# Edits to a helical minibinder against a TIGR02453 family protein

The binder covered one face of a long helix, and the loop that follows it, in a TIGR02453 family protein from Flavobacteriales. This surface combined exposed leucines and tyrosines with polar and charged side chains. Nothing was measured in the laboratory: all structures and outcomes were computed predictions.

Target sequence: MIFSFLTDLAKNNNKEWFDAHKEAYECAKLEATLLFNYIYTGLAEHDTLAPLKIYRIYRDLRFSKDKTPYKTHFGCYIQRKQPHYRGGYYVHISPQETFIGGGFFDPNKEDLLRMRQEISLNAEDFQKVMNSEGIKKEFDGKLWGDEVKTAPKGFKKDDPMIAYLRKKQFLLKHDYTRQEATAKDFDKKVVQGLLAMRPFLDFMTEALTTDLNGEALFG

Starting binder, 88 residues: MEEIREEFVEIYERYQFRAANMEQLEELLQELLEEQRKGDSEEIRRMIIETLEIMIRVARQKVDVLEEMVKFAEENGLTVEEAEEFVR

In silico complex, binder last:
């Protein structure tokens, strides 16, 4: 239901078609909302979360050359409950690309610096995180995201962790096949994948909730 | 006292988020019931049952957080008046 609607929407991405197929949209939306609530509820059993955010189908056209009015995916975002927990989870559902992501999508300058400092100062512990069974299995032990070309300001180019330090975002990403995404147990696979991010998220939460001496920034 | 207050408030906020999640699920359930009235199907019946199952899980999560609040208050000797002041 989700994938058939999104496939048809991609072929007919205009207001006239969408308005004529509103019932199909509403059914697909209900199914996606239910899936996201299964995922959120399962994740909440093992993490401390802010409310589930389900993204709207309407595209923001103000800054886009592509003027098609509708997204061809459903997505949700689940932030960990600040201030004591940091990072977030993203679930993306579409016929051609279904994936989970997690971590720090657009950290501010202060957070980015603090995370880089932690990676550099506690390199052995960070390597243990990236080599953890779940992160190797689900994310190939790798960060996803954009990079700067040279050592970031304040870090040496020969730092053993330089490949991680050059990242501008600190993200884990897992892509699913369409067969996986349509399987009965998909919600459980997603929850398992998101929870596998926890050693990474917890490492960064410690960095972002303490000063460089390890003293808590929040009670 | 300040650390105790901050931790109690954090637990209380987690309870509030579970309550808000339940309200969202109640809205989803109502939308599914409206779709069922437009045209019943095996798929809509399945989604209604699944929504109710999630609501049960969220209700249990709410109870767990409430129990955590009570345990925290007891362990720290908080009076009802102190607890109420913390979340006012």
């Amino acid at each position: 239901m989700i994938f058939s609607f999104l496939t048809d929407l991609a072929k007919n991405n205009n207001k006239e078609w969408f308005d004529a197929h509103k019932e199909a949209y509403e059914c697909a939306k209900l199914e996606a909302t239910l899936l996201f609530n299964y995922i959120y509820t399962g994740l909440a059993e093992h993490d401390t979360l802010a409310p589930l955010k389900i993204y709207r189908i309407y595209r923001d056209l103000r800054f886009s050359k592509d003027k098609t009015p509708y997204k061809t995916h459903f997505g949700c975002y689940i932030q960990r409950k600040q201030p004591h927990y940091r990072g977030g989870y993203y679930v993306h559902i579409s016929p051609q690309e279904t994936f989970i992501g997690g971590g720090f999508f657009d950290p501010n300058k202060e957070d980015l610096l603090r995370m880089r400092q932690e990676i550099s100062l506690n390199a052995e512990d960070f390597q243990k995180v990236m080599n953890s069974e779940g992160i190797k299995k689900e994310f190939d032990g790798k960060l996803w995201g954009d990079e700067v070309k040279t050592a970031p300001k304040g870090f040496k180019k020969d730092d053993p962790m330089i490949a991680y330090l050059r990242k501008k975002q600190f993200l884990l990403k897992h892509d699913y096949t369409r067969q996986e995404a349509t399987a009965k147990d998909f919600d459980k696979k997603v929850v398992q994948g998101l929870l596998a991010m926890r050693p990474f998220l917890d490492f960064m939460t410690e960095a972002l909730t303490t000063d460089l001496n390890g003293e808590a920034l929040f009670g | 006292m300040e650390e105790i207050r901050e931790e109690f408030v954090e637990i209380y906020e987690r309870y509030q988020f579970r309550a808000a999640n339940m309200e969202q699920l109640e809205e989803l359930l109502q939308e599914l019931l409206e779709e069922q009235r437009k045209g019943d199907s095996e798929e809509i019946r399945r989604m209604i049952i699944e929504t109710l199952e999630i609501m049960i899980r969220v209700a249990r999560q709410k109870v767990d957080v409430l129990e955590e609040m009570v345990k925290f208050a007891e362990e720290n000797g908080l009076t009802v008046e102190e607890a109420e002041e913390f979340v006012r």

Binder helices 2 and 3 lay along the target helix from E23 to E45, while helix 1 reached target T48, P51 and K81. Each variant was made from, and compared with, the best design so far, called the baseline.

## The central helix and adjoining loop

The first variant changed E to Q at position 43 and R to N at position 57. Binder E43 had touched target M1 near the like-charged target E31, and R57 had packed on target T41 and formed a salt bridge with target E45. Upon these edits, the complex was predicted to form about as readily, and the baseline stayed. Q43 hydrogen-bonded to target E31 and N57 to target E45, so relief of a repulsion may have offset the lost salt bridge.

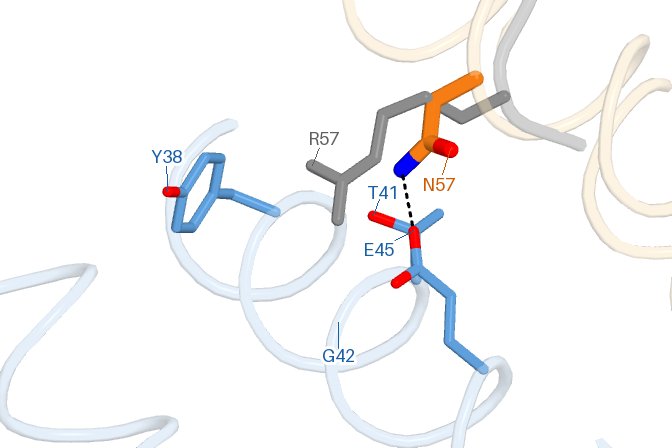
R to N at position 57 near target T41 and E45, with the old side chain gray, the new one orange and target residues blue. These views use one predicted model apiece and draw its polar contacts as dashes; the text counts only contacts that most of the models share.

The next variant combined N to F at position 21 with L to T at position 28. Binder N21 had rested on target Y40, and L28 on target T33 and L34. Against the baseline, it lost heavily on predicted affinity. F21 packed on target N37, Y40 and T41, but T28 only grazed the helix. A short, polar threonine probably covered this patch poorly, although either edit could have been responsible.

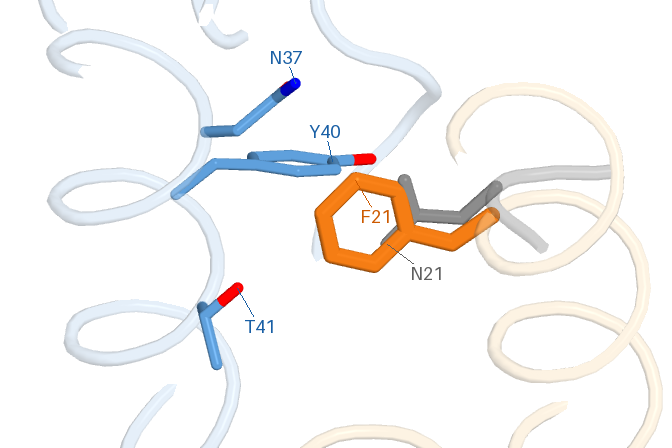
N to F at position 21, with target N37, Y40 and T41.

R to F at position 14 replaced an arginine that lay against target T48. The model suggested that this edit enhanced recognition of the target, and it was carried forward. F14 kept the contact and also reached target K81. An aromatic ring plausibly suited the threonine methyl group and the lysine's hydrocarbon stem, while removing a positive charge from that lysine's neighborhood.

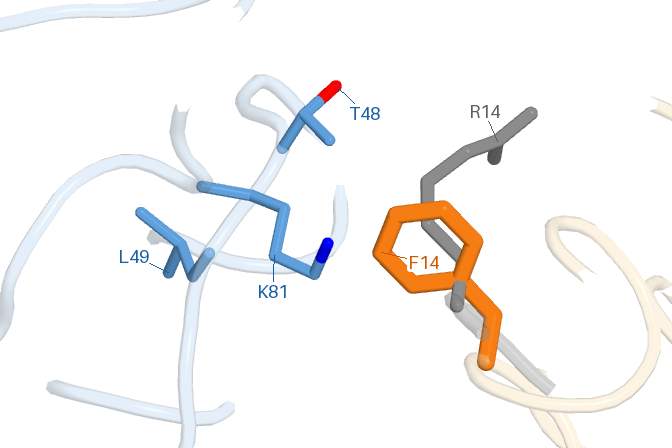
R to F at position 14, with target T48, L49 and K81.

## Around target L30 and L34

M to L at position 47 altered a side chain that spanned target L30, E31 and L34. When it was introduced into the baseline, predicted binding declined sharply. L47 touched only target L34. Both residues are hydrophobic, so the loss likely reflected shape: branched leucine lacks the reach and flexibility of methionine.

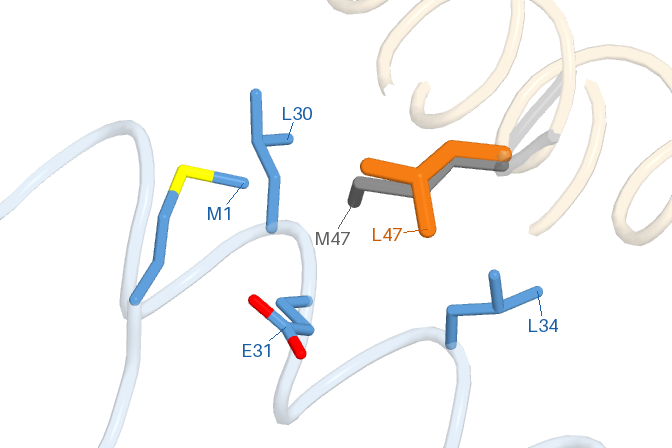
M to L at position 47, with target M1, L30, E31 and L34.

N to I at position 21 was paired with E to W at position 50. Binder N21 had hydrogen-bonded to target N37 and packed on target Y40, while E50 had leaned on target L34. With both edits in place, the binder was expected to underperform the baseline by a wide margin. I21 merely packed on target N37. W50 contacted target L34 and L35 and hydrogen-bonded to target D187. Losing the asparagine's bond or accommodating the large indole may have outweighed those additions.

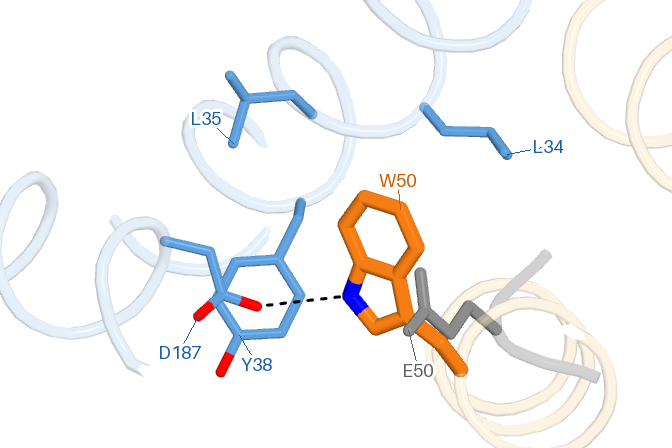
E to W at position 50, with target L34, L35, Y38 and D187.

Another variant carried F to L at position 17 and M to R at position 47. Binder F17 had packed on target P51 and K81, and M47 on target L30, E31 and L34. The binder bearing these edits was predicted to engage the target far less tightly than the baseline. Its placement was too uncertain for contacts to be assigned. Shrinking one hydrophobic contact while putting a charge into another may have weakened two parts of the interface at once.

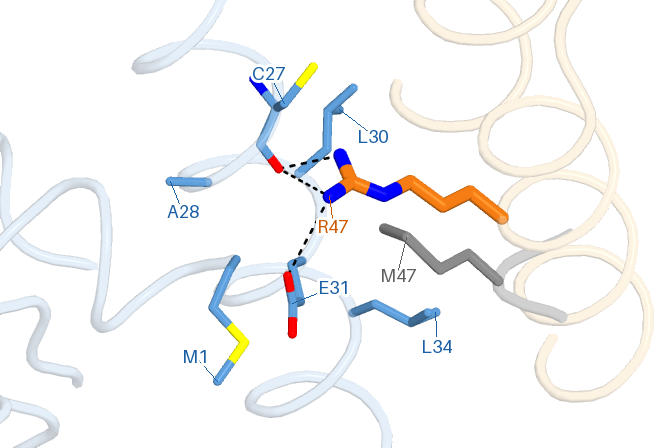
M to R at position 47, with target M1, C27, L30, E31 and L34.

E to D at position 35 was combined with E to I at position 43. These binder glutamates had sat near target E23 and E31, respectively, and E43 had also touched target M1. Upon these edits, the modelled complex formed much less readily. D35 only brushed target L30, I43 had no stable partner, and binder E50 lost contact with target L34. Reduced packing may have mattered more than any relief of charge repulsion.

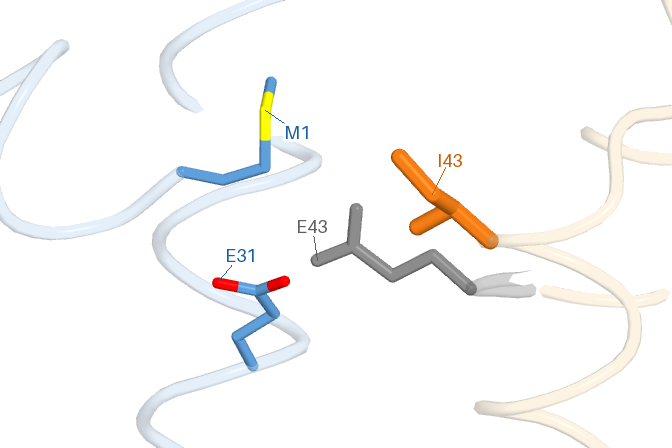
E to I at position 43, with target M1 and E31.

## The binder loop and interface margins

R to I at position 18 came with R to E at position 57. Binder R18 had lightly touched target Y40 and A44, while R57 had packed on target T41 and paired with target E45. Against the baseline, the variant lost substantially on computed affinity. I18 made no lasting contact, E57 faced the like-charged target E45, and binder F14 left target T48 and K81. Turning attraction into repulsion probably contributed, alongside the disturbance of helix 1.

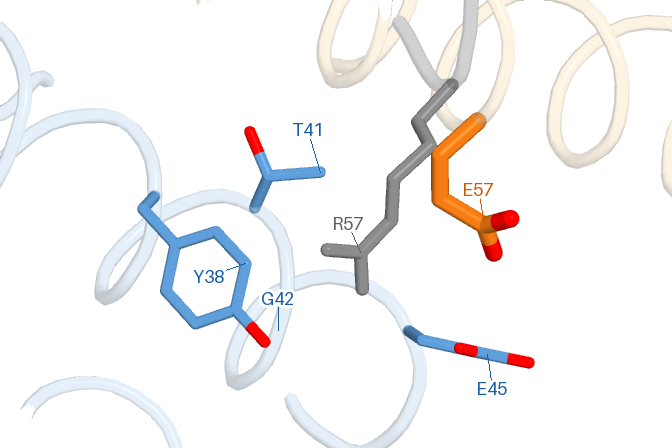
R to E at position 57, with target Y38, T41, G42 and E45.

The following variant changed E to R at position 6 and A to S at position 20, where neither original residue had a steady target contact. The model suggested that the pair enhanced recognition, and both edits joined the baseline. R6 still had no partner, but S20 hydrogen-bonded to target Y40. Binder R18 also bonded to the backbone of target A44, and N21 to target T41, although E13 and F14 lost target K81. The small hydroxyl may have organized this polar cluster, but its effect was not separated from that of R6.

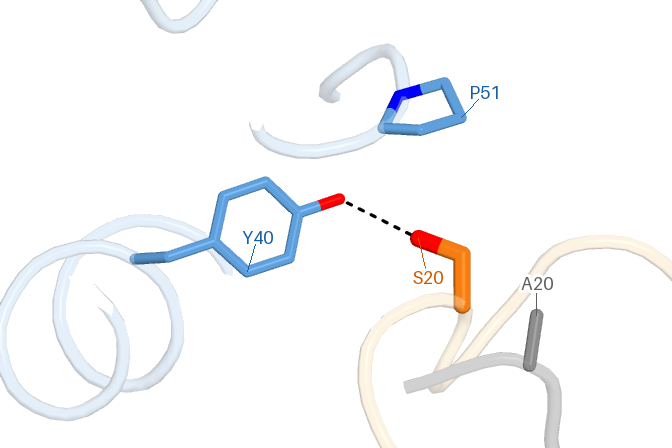
A to S at position 20 near target Y40 and P51, with the old binder laid onto the new pose.

E to V at position 10 was tested with K to R at position 38. Binder E10 had no consistent target contact, and K38 only grazed target E23. When these edits were introduced, predicted binding fell steeply. Contacts at the edited positions were essentially unchanged and did not explain the result. Elsewhere, the bonds from binder S20 to target Y40 and from binder N21 to target T41 disappeared.

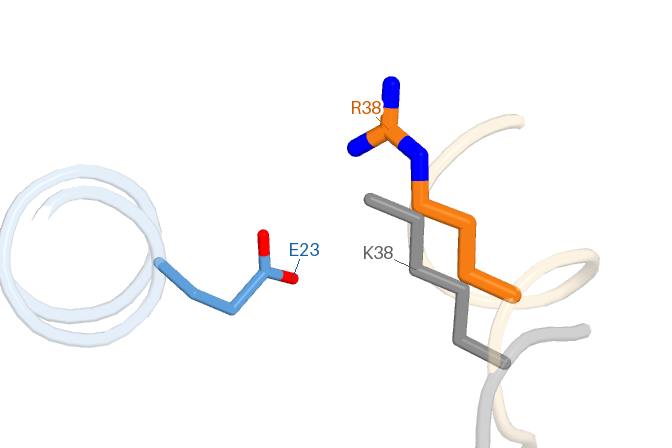
K to R at position 38, with target E23.

E to Y at position 13 accompanied F to A at position 17. Binder E13 had lacked a steady partner in this baseline, whereas F17 had packed on target T48 and K81. With these edits in place, the binder was predicted to underperform the baseline. Y13 packed on target K81, but A17 only skimmed target Y40 and L49, and binder S20, N21 and Q24 lost hydrogen bonds to target Y40 or N37. The new ring apparently could not replace the one removed.

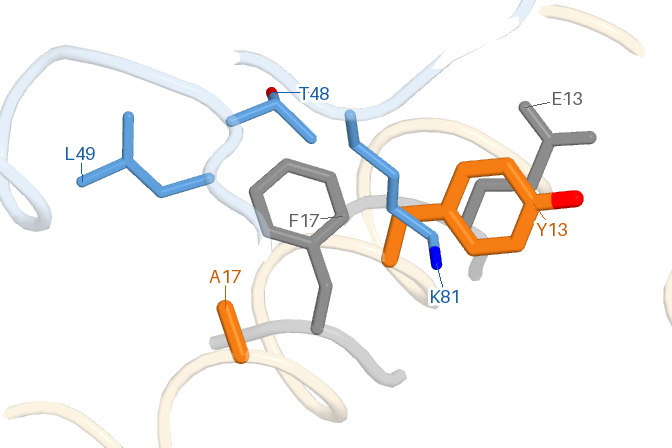
F to A at position 17 and E to Y at position 13 near target T48, L49 and K81, with the old binder laid onto the new pose.

## Binder helices 2 and 3 along the target helix

E to H at position 35 was paired with V to Q at position 58. Binder E35 had been near target E23, and V58 had packed on target T41. The binder bearing both edits was modelled to engage the target much less tightly. H35 hydrogen-bonded to target E23 and touched target L30, while Q58 both packed on and bonded to target T41. Binder N21 lost its own bond to that threonine, so Q58 may have displaced an existing interaction.

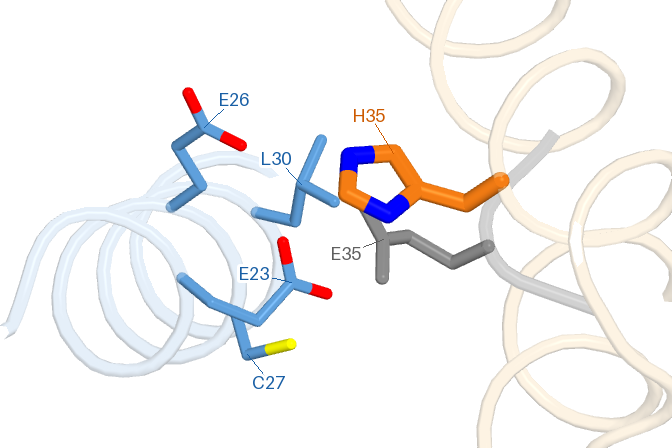
E to H at position 35, with target E23, E26, C27 and L30.

The next edits were L to Y at position 28 and E to L at position 50. Binder L28 had covered target L30, T33 and L34, and E50 had touched target L34. Upon these edits, the complex was predicted to form far less readily. Y28 kept the same neighbors and L50 added target Y38, but the binder shifted, and its F17 left target T48 and K81. Extra bulk in the center may have pushed outlying contacts out of alignment.

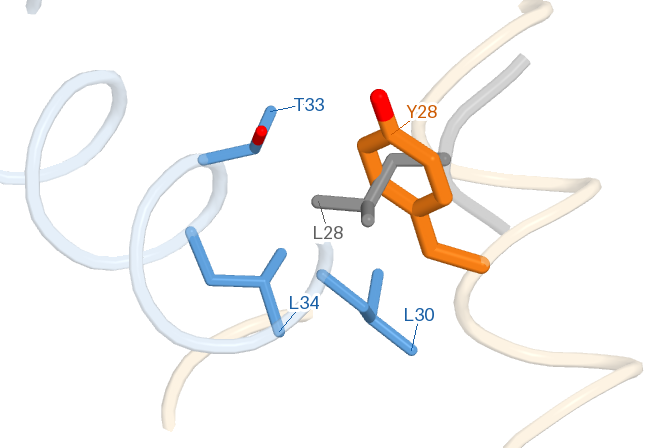
L to Y at position 28, with target L30, T33 and L34.

E to R at position 35 was combined with R to E at position 57. Binder E35 had faced target E23, while R57 had held its salt bridge with target E45. Against the baseline, this variant lost on predicted affinity. R35 formed a salt bridge with target E23, but both binder E57 and D64 now lay near target E45. The new ion pair apparently failed to compensate, consistent with the earlier decline involving E57.

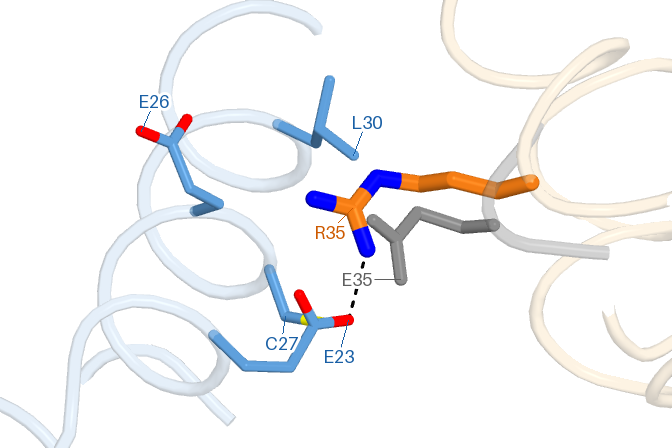
E to R at position 35, with target E23, E26, C27 and L30.

L to F at position 28 was then examined alone, replacing the leucine on target L30, T33 and L34. The model suggested that this edit hindered recognition. F28 touched the same residues, yet binder S20 and N21 lost their bonds to target Y40 and N37, respectively. Together with the threonine and tyrosine variants, this implied that leucine's size and shape suited the site.

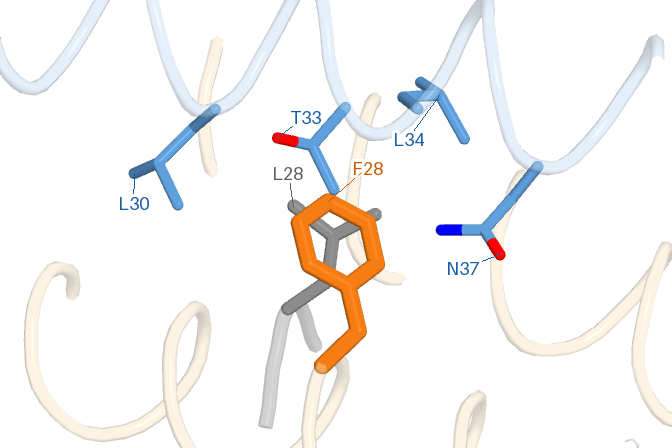
L to F at position 28, with target L30, T33, L34 and N37.

Q to R at position 30 changed a binder residue with no regular target contact. When it was introduced, predicted binding held roughly steady, and the baseline was retained. R30 also found no partner, presumably because it lay away from the interface.

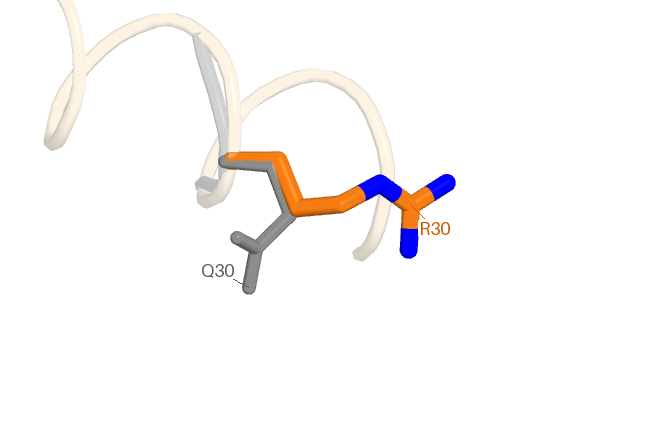
Q to R at position 30, with no target residue close enough to be drawn.

N to G at position 21 removed a side chain that hydrogen-bonded to target N37 and T41 and packed on target Y40. With this edit in place, the binder was expected to fall far short of the baseline. G21 had no stable contact, and neighboring S20 and Q24 lost their bonds to the target. The asparagine probably held this cluster together, and glycine may also have loosened the start of helix 2.

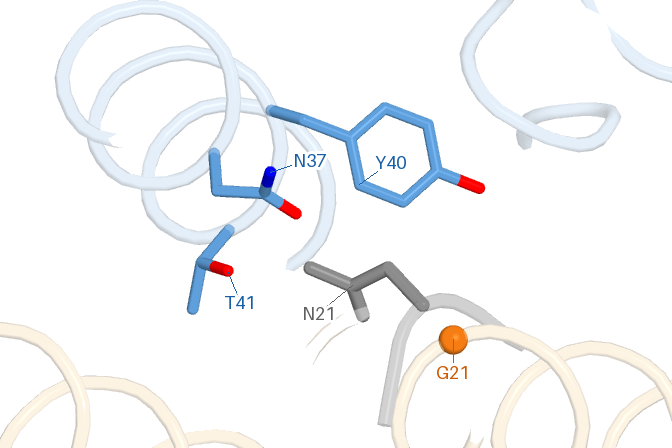
N to G at position 21, with target N37, Y40 and T41.

## The resulting interface

The best design carried three edits: R to F at position 14, E to R at position 6 and A to S at position 20. Its predicted binding was far better than that of the starting design, and its interface was modelled with confidence.

Final sequence: MEEIRREFVEIYEFYQFRASNMEQLEELLQELLEEQRKGDSEEIRRMIIETLEIMIRVARQKVDVLEEMVKFAEENGLTVEEAEEFVR

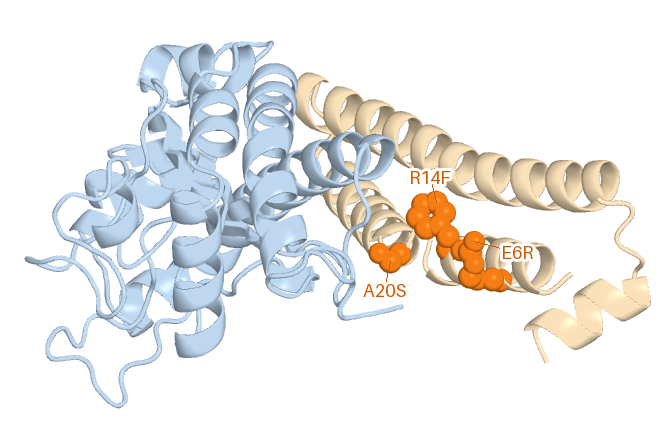
The final complex, with the target pale blue, the binder pale orange and side chains that differ from the start as orange spheres.

The predictions favored close-fitting hydrophobic side chains over target L30 and L34, specifically leucine at binder position 28 and methionine at 47. Target N37, Y40 and T41 were best served by compact hydrogen-bonding residues, with asparagine at binder position 21 supported by S20 and Q24. Beside target T48, phenylalanine was favored at binder position 14 and, on evidence from paired edits, at 17. Target E45 appeared to accept arginine or possibly a neutral hydrogen-bond donor at binder position 57.

The predictions argued against an acid at binder position 57, aromatic bulk at 28, shorter reach at 47 and loss of the asparagine at 21. Added contacts often coincided with losses elsewhere, so the favored designs kept the hydrophobic patch, polar cluster and loop contacts engaged together.